Biochemist: Which surface does this minibinder cover on its target, a lipocalin-like domain-containing protein from Pseudoxanthomonas?

The target sequence is MPSSGSHHGAPLERRIGEFEVVTSYLVDVPNKCMRGVLMVYGPDGALLRTIPATGPSMSKSDMEERMRRTVESIEHIAPDGTPTYR

The 83-residue starting binder is MSEREKREKTIREILDTMAEIAGVYSEEVERLKEQITDNILLFIETGDEAYKREAHRLFQKFFKELGIGGIVNIDEIIAFAKQ

Co-folded model of the target and the binder:
């Protein structure tokens, strides 16, 4: 977690076992918007999965809140990068 | 409206919405929208990959100016604009 609090747009990072989960935004071209996503990196730093974390949202702060809740709810990450949530 | 104008409008709408969601309004952001749009259109019109690479570089700068980390598939934008 950030040591001094998050800035707007700063990625939230969480280490879960040997995996690193980072929040980001994916441009949703057909809907002409952005969606919050979780990027799951393996122990070698390879990107294993990009997981949708938000539905369509009109605000950055709403997407950031939803991404934060999603990251914080992760209980376990399988070897292929698939998260299990509480 | 010409095909080029339709594609320009489509691309611009995506960029405008991104800035609106991020809540960032500045001359640099407006310049980046225009530059990204122009490079995508030039790629569509010429097939010259240099324009697509420049559009990608400008997108990274755009995300930075918006204060967000982001992922974009420019091929998806191109395909969407060509419909």
């Amino acid at each position: 977690m950030p040591s001094s609090g998050s800035h707007h747009g700063a990625p939230l990072e969480r280490r879960i076992g040997e995996f690193e989960v980072v929040t980001s935004y994916l441009v949703d071209v057909p809907n002409k918007c952005m969606r919050g996503v979780l990027m799951v990196y393996g122990p070698d730093g390879a990107l294993l999965r990009t997981i949708p974390a938000t539905g369509p949202s009109m605000s950055k702060s709403d997407m950031e809140e939803r991404m934060r809740r999603t990251v914080e709810s992760i209980e376990h990450i399988a070897p292929d990068g698939t998260p299990t949530y509480r | 409206m010409s095909e080029r104008e339709k594609r320009e409008k489509t691309i611009r709408e995506i960029l405008d919405t991104m800035a609106e969601i991020a809540g960032v309004y500045s001359e640099e952001v407006e310049r980046l929208k225009e530059q990204i749009t122009d490079n995508i259109l030039l790629f569509i019109e010429t097939g010259d990959e240099a324009y697509k690479r420049e559009a990608h570089r400008l997108f990274q700068k755009f995300f930075k100016e918006l204060g967000i980390g982001g992922i974009v598939n420019i091929d998806e934008i191109i395909a969407f604009a060509k419909q």

Structural biologist: It covers several strands and the helical segments beside them. A binder loop pairs with the backbone of target Tyr25 and Val27, while binder helices lie against target Val27, Val29, Lys32, Cys33 and Met34. All structures and binding changes here are computed, with no measurement to confirm them.

Biochemist: The first step is T17I+I68L. Binder Thr17 hydrogen-bonds to the backbone of target Lys32, and binder Ile68 sits among target Gly9, Tyr25, Met34 and Lys60. Is binding enhanced?

Structural biologist: No, it is predicted to be diminished. The variant has no reliable placement on the target. Isoleucine lacks threonine's hydroxyl and leucine branches differently from isoleucine, but this pair cannot separate those effects.

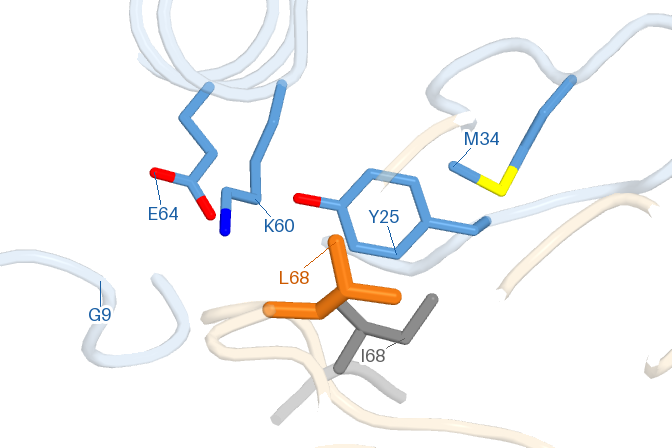
Binder edit I68L near target Tyr25, Met34 and Lys60, with the old side chain gray, the new one orange and target residues blue. These views use one predicted model apiece and draw its polar contacts as dashes; the text follows the consensus of the predictions, so the two can differ.

Biochemist: G67Q+I68Q changes that same loop isoleucine and binder Gly67, which only grazes target His8, Gly9, Ala10 and Lys60. Where does it land relative to the running best?

Structural biologist: Far below it in the predictions, with no dependable bound arrangement. A polar amide may suit the greasy surroundings of position 68 poorly, and losing glycine could also strain the loop.

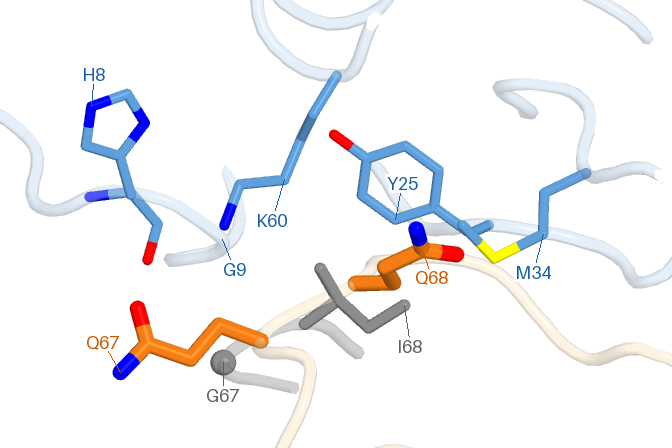
Binder edits G67Q+I68Q overlaid on the earlier pose, beside target His8, Gly9, Tyr25, Met34 and Lys60.

Biochemist: In M18R+F80L, binder Met18 starts against target Val27 and Met34, and binder Phe80 against target Val29, Pro30 and Lys32. Would ordering it give me a better binder?

Structural biologist: No, a worse one is expected. The binder adopts a different pose, where Arg18 hydrogen-bonds to target Ser73 and the backbone of target Arg86, and Leu80 finds no consistent partner. Perhaps the original hydrophobic patch cannot accommodate a charge, though either edit could contribute.

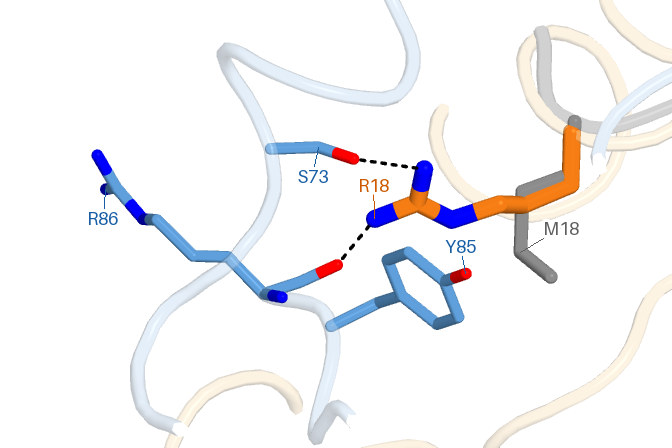
Binder edit M18R near target Ser73, Tyr85 and Arg86, with the old binder overlaid on the new pose.

Biochemist: Next is G69M+E76W. Binder Gly69 pairs backbones with target Tyr25, and binder Glu76, in helix 4, touches target Val29. If a colleague expects poorer binding, would you agree or disagree?

Structural biologist: I would agree, as the prediction is poorer. Its position is too uncertain to assign contacts. Both edits add bulk, so crowding is possible at either site.

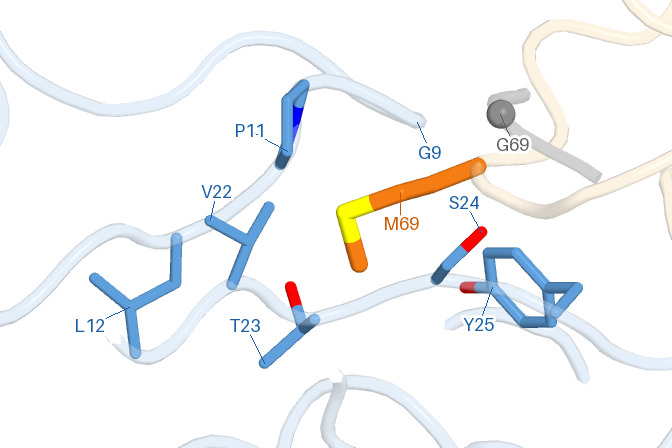
Binder edit G69M overlaid on the earlier pose, near target Pro11, Thr23, Ser24 and Tyr25.

Biochemist: Take I68L alone, at the loop position touching target Tyr25, Met34 and Lys60. Is it going to bind worse, or better?

Structural biologist: Far worse, by computation, and no convincing pose emerges. Leucine matches isoleucine in size and greasiness, so I infer that the branching pattern matters, either for fitting the target or for shaping the loop.

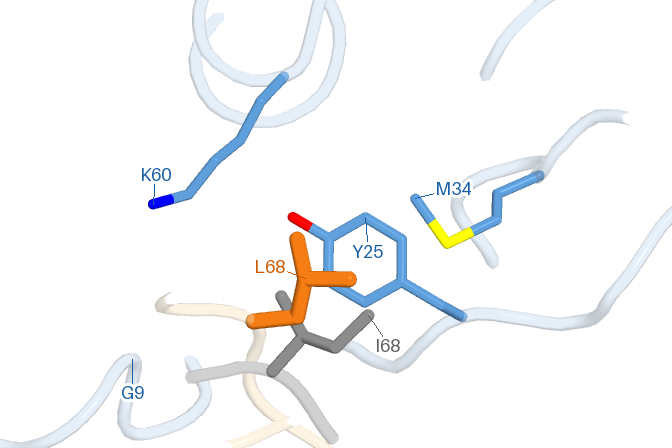
Binder edit I68L among target Gly9, Tyr25, Met34 and Lys60.

Biochemist: E13Y replaces binder Glu13 in helix 1, which lies against target Lys32 and forms a salt bridge with it. Is this a weaker or stronger partner?

Structural biologist: Much weaker, it appears from the modelling, which cannot settle where it sits. Tyrosine has no negative charge to offer the lysine, so the lost salt bridge is a plausible cause, as is the ring's bulk.

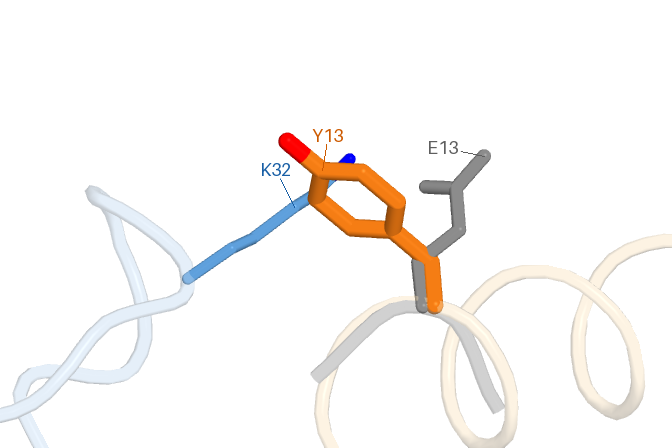
Binder edit E13Y overlaid on the earlier pose, next to target Lys32.

Biochemist: For M18I+G70A, binder Met18 contacts target Val27 and Met34, while binder Gly70 just brushes target Ser24 and Tyr25. Is binding enhanced?

Structural biologist: No, predicted binding is essentially unaltered, so neither edit is kept. Ile18 retains both partners and Ala70 rests on target Tyr25, while binder Thr17 loses touch with target Cys33. These modest nonpolar changes seem tolerated, although their effects could be cancelling.

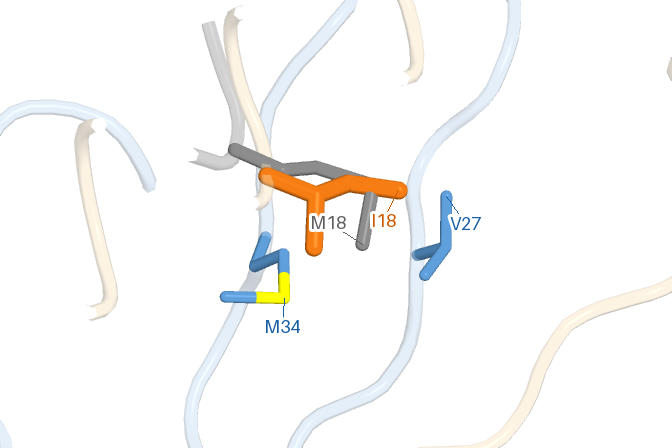
Binder edit M18I beside target Val27 and Met34.

Biochemist: V72I+F80W alters binder Val72, a loop residue on target Val27, and binder Phe80, on target Val29, Pro30 and Lys32. Where does it land?

Structural biologist: Far below the running best in predicted binding, without a trustworthy pose. Both residues stay hydrophobic but grow, which suggests that at least one site has little spare room.

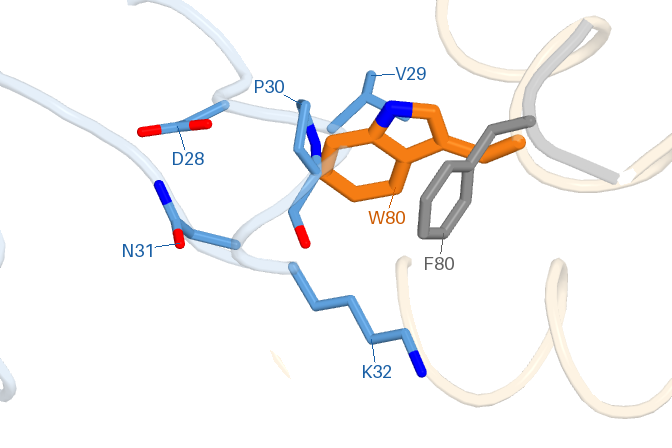
Binder edit F80W overlaid on the earlier pose, near target Val29, Pro30 and Lys32.

Biochemist: A22Q changes binder Ala22 in helix 1, which scarcely reaches target Lys60. Would ordering it give me a better binder?

Structural biologist: No, a far worse one is predicted, and there are no reliable contacts to explain why. Alanine may be useful here simply because it is small.

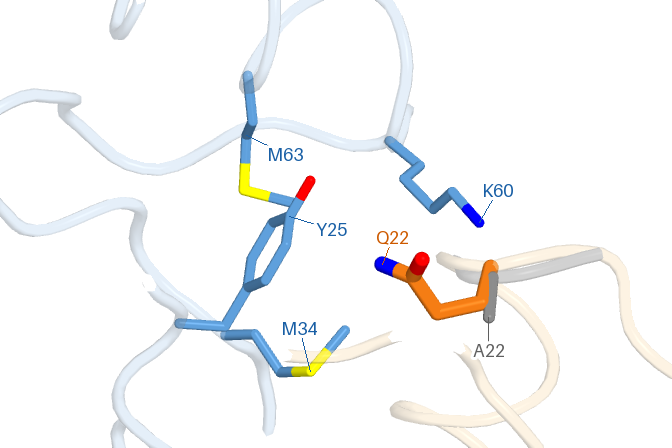
Binder edit A22Q overlaid on the earlier pose, near target Tyr25, Met34, Lys60 and Met63.

Biochemist: I21L+I68M swaps binder Ile21, on target Cys33 and Met34, and binder Ile68, which shares that Met34. Suppose my colleague bets on poorer binding. What is your opinion?

Structural biologist: The prediction backs your colleague, by a wide margin. The binder cannot be placed with confidence. That fits a need for isoleucine's shape at position 68, but Leu21 may share the blame.

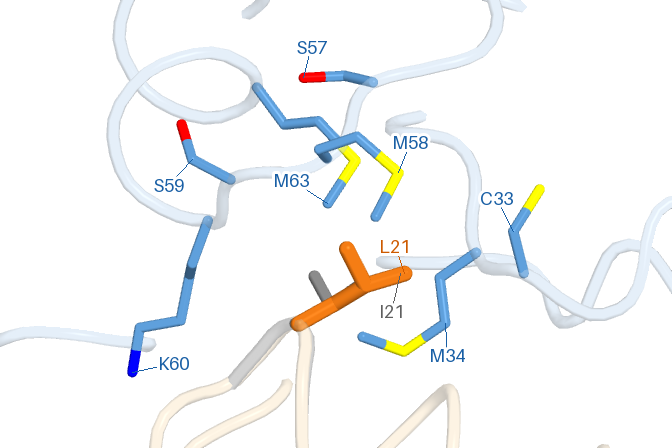
Binder edit I21L overlaid on the earlier pose, near target Cys33, Met34, Lys60 and Met63.

Biochemist: T17D replaces binder Thr17, which touches target Lys32 and Cys33 and hydrogen-bonds to that lysine's backbone. Will it bind worse, or better?

Structural biologist: Far worse is the expectation, with no well-defined complex. A nearby lysine does not guarantee a salt bridge. Aspartate's short side chain might instead hold its charge against a backbone carbonyl, to which it cannot donate a hydrogen bond.

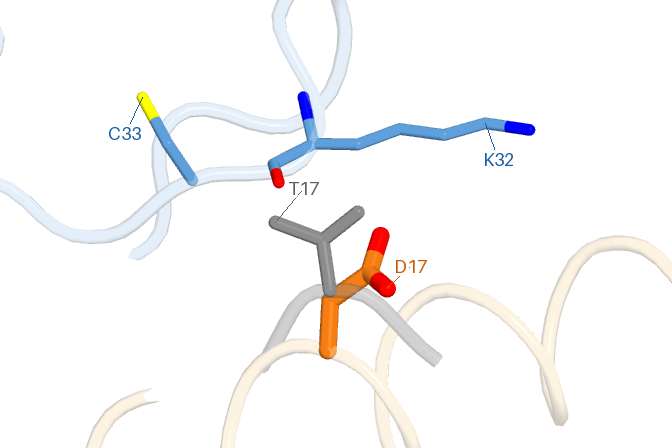
Binder edit T17D beside target Lys32 and Cys33.

Biochemist: Now G69N+I71H. Both binder residues pair with the backbone of target Tyr25. Ile71 also pairs with target Val27 and leans on target Leu26 and Met39. Weaker or stronger?

Structural biologist: Much stronger, it appears from the predictions, and it replaces the start as the running best. The backbone pairing survives, and both new residues hydrogen-bond to target Ser24. Asn69 also touches target Pro11 and bonds to the backbone of target Thr23, while His71 keeps target Met39 but gives up Leu26. Added polar bonds along this strand probably explain the gain, though neither edit can be credited alone.

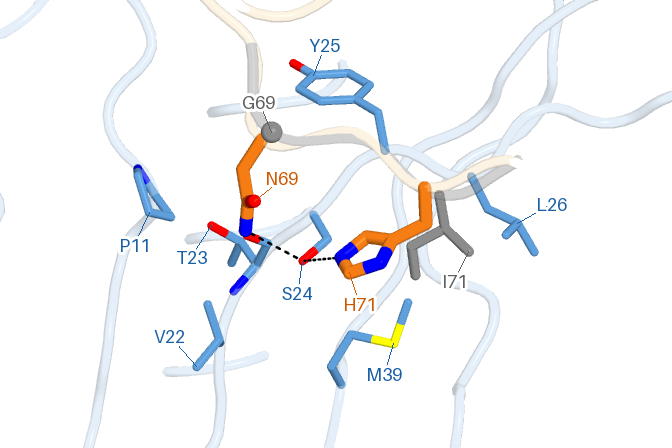
Binder edits G69N+I71H with target Pro11, Thr23, Ser24, Tyr25, Leu26 and Met39.

Biochemist: On that background, I14W replaces binder Ile14, a helix 1 residue resting on target Lys32. Is binding enhanced?

Structural biologist: No, computed binding is greatly diminished. Trp14 reaches target Val27, Asp28, Val29 and Lys32, and hydrogen-bonds to the Val29 backbone. However, binder Glu13 stops packing against Lys32, and binder Thr17 loses its hydrogen bond and its contact with target Cys33. The large ring seems to gain its contacts by unseating the helix.

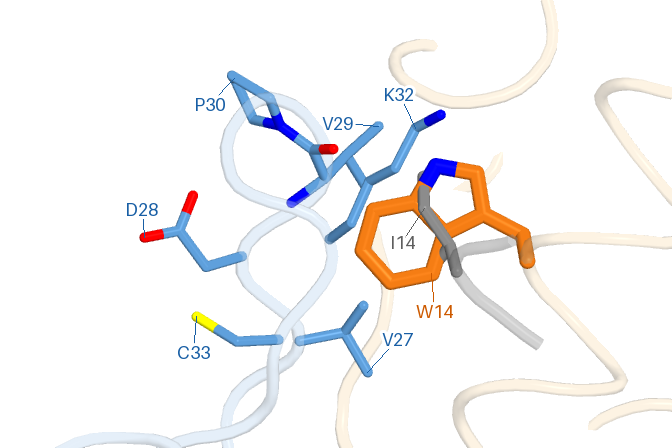
Binder edit I14W near target Val27, Asp28, Val29 and Lys32.

Biochemist: M18F puts a ring where binder Met18 meets target Val27 and Met34. Where does it land against the running best?

Structural biologist: Far below it, as modelled. Phe18 keeps both partners, but target Lys32 loses its packing with binder Glu13 and Ile14 and its hydrogen bond from binder Thr17. Since isoleucine seems tolerated here, I suspect the larger, rigid ring props helix 1 away.

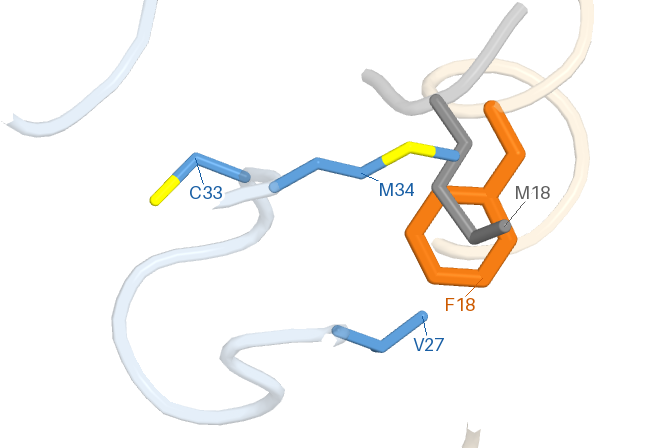
Binder edit M18F beside target Val27, Cys33 and Met34.

Biochemist: T17R returns to binder Thr17, currently bonded to the backbone of target Lys32 and touching target Cys33. Would ordering it give me a better binder?

Structural biologist: Yes, a better one is predicted, and it becomes the running best. Arg17 lies against both target residues without the old hydrogen bond. Binder Glu13 also loses its packing on Lys32, and binder Asn69 its bond to target Thr23, so none of these looks indispensable. Arginine's long chain may cover this surface better, but the contacts explain the gain only partly.

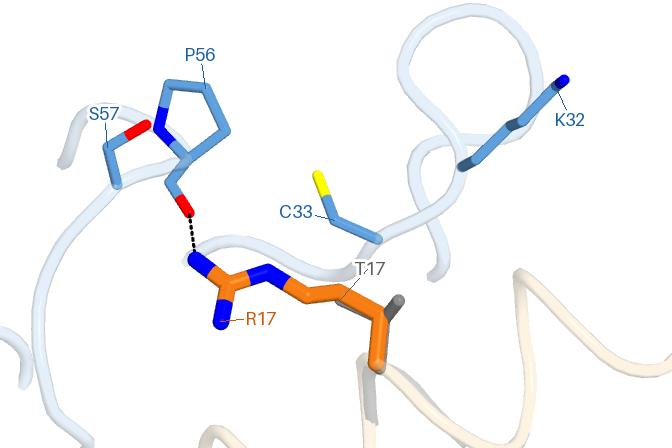
Binder edit T17R near target Lys32, Cys33, Pro56 and Ser57.

Biochemist: F80I removes the ring of binder Phe80 from target Val29, Pro30 and Lys32. If my colleague guesses poorer binding, is that true or not?

Structural biologist: No, predicted binding is comparable, and Phe80 stays. Ile80 holds target Val29 and Lys32 but loses Pro30, while binder Glu13 regains its packing on Lys32. An aliphatic side chain apparently suffices here.

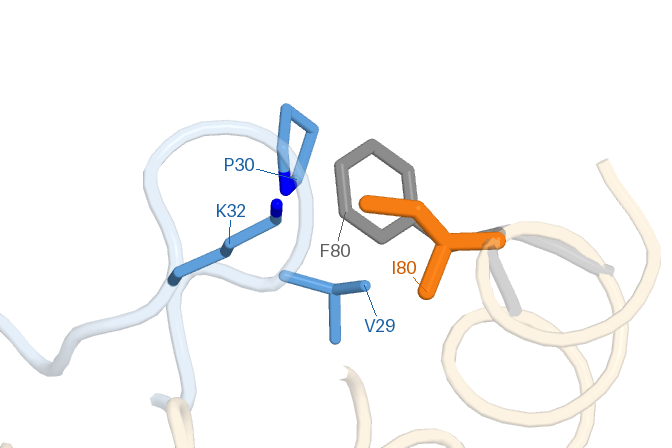
Binder edit F80I beside target Val29, Pro30 and Lys32.

Biochemist: In I68M+N69T, binder Ile68 starts on target Tyr25, Met34 and Lys60, and binder Asn69 touches target Pro11 and bonds to Ser24 and Tyr25. Will it bind worse, or better?

Structural biologist: Far worse, the predictions say. Both residues keep their partners, though Thr69 now bonds to target Ser24 through its own backbone. Binder Ile21 also trades target Met63 for Cys33. Such similar contacts hardly explain the drop, but altered shape at position 68 or the missing asparagine amide could matter.

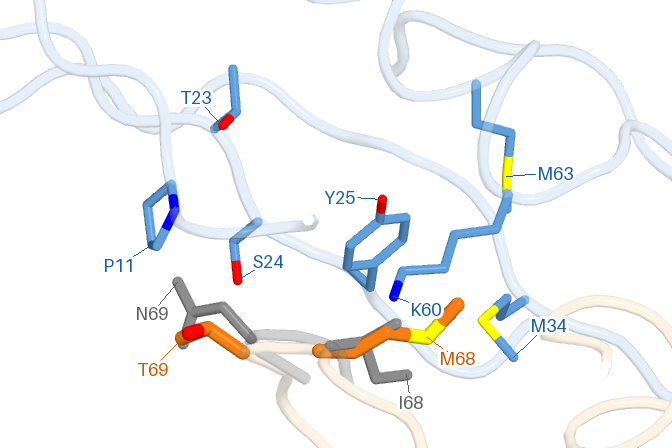
Binder edits I68M+N69T with target Pro11, Ser24, Tyr25, Met34 and Lys60.

Biochemist: E13Q+G70L changes binder Glu13, salt-bridged to target Lys32, and binder Gly70, which skims target Tyr25. Is it a weaker or stronger partner?

Structural biologist: Much weaker, it appears from the computation, with no credible pose. Glutamine gives up the charge, and leucine may crowd the paired loop. Either could be responsible.

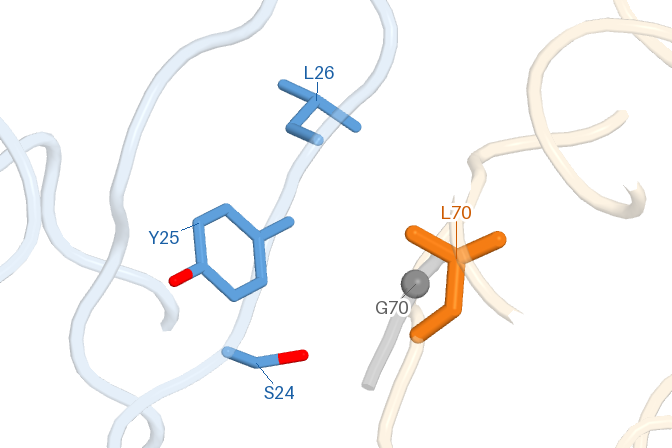
Binder edit G70L near target Ser24, Tyr25 and Leu26.

Biochemist: Which design is best overall?

Structural biologist: The one carrying T17R+G69N+I71H, which has a confidently modelled interface and is predicted to bind far better than the start.

Its sequence is MSEREKREKTIREILDRMAEIAGVYSEEVERLKEQITDNILLFIETGDEAYKREAHRLFQKFFKELGINGHVNIDEIIAFAKQ

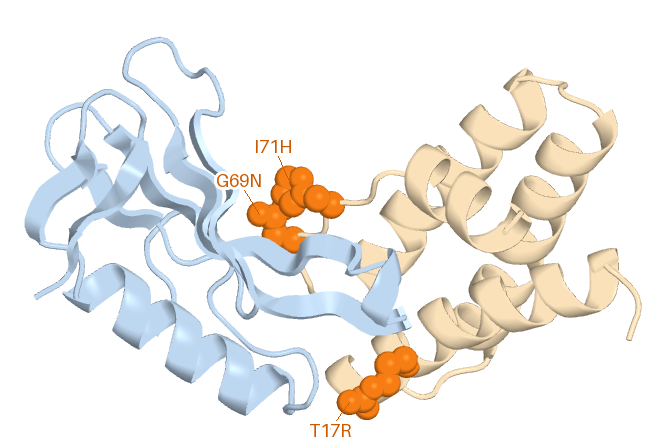
The whole final complex, with the target pale blue, the binder pale orange and the side chains changed by T17R+G69N+I71H as orange spheres.

Biochemist: So what does this target want from a binder?

Structural biologist: The predictions favor a loop paired with the backbone of target Tyr25 and Val27, with binder Asn69 and His71 together hydrogen-bonding to target Ser24. Beside them, they favor isoleucine at binder position 68, where even leucine fares badly. Along helix 1, they favor Glu13 for the salt bridge to target Lys32 and Arg17 across target Lys32 and Cys33. Hydrophobic binder residues Ile14, Met18, Ile21, Phe63, Val72 and Phe80 cover the patch around target Val27, Val29, Lys32 and Met34, with isoleucine tolerated at 80 and, alongside Ala70, at 18.

They disfavor tyrosine at binder position 13, aspartate at 17, glutamine at 22 and large rings at 14 or 18. Extra contacts made by one bulky side chain seem a poor trade when they disturb the fit of its neighbors.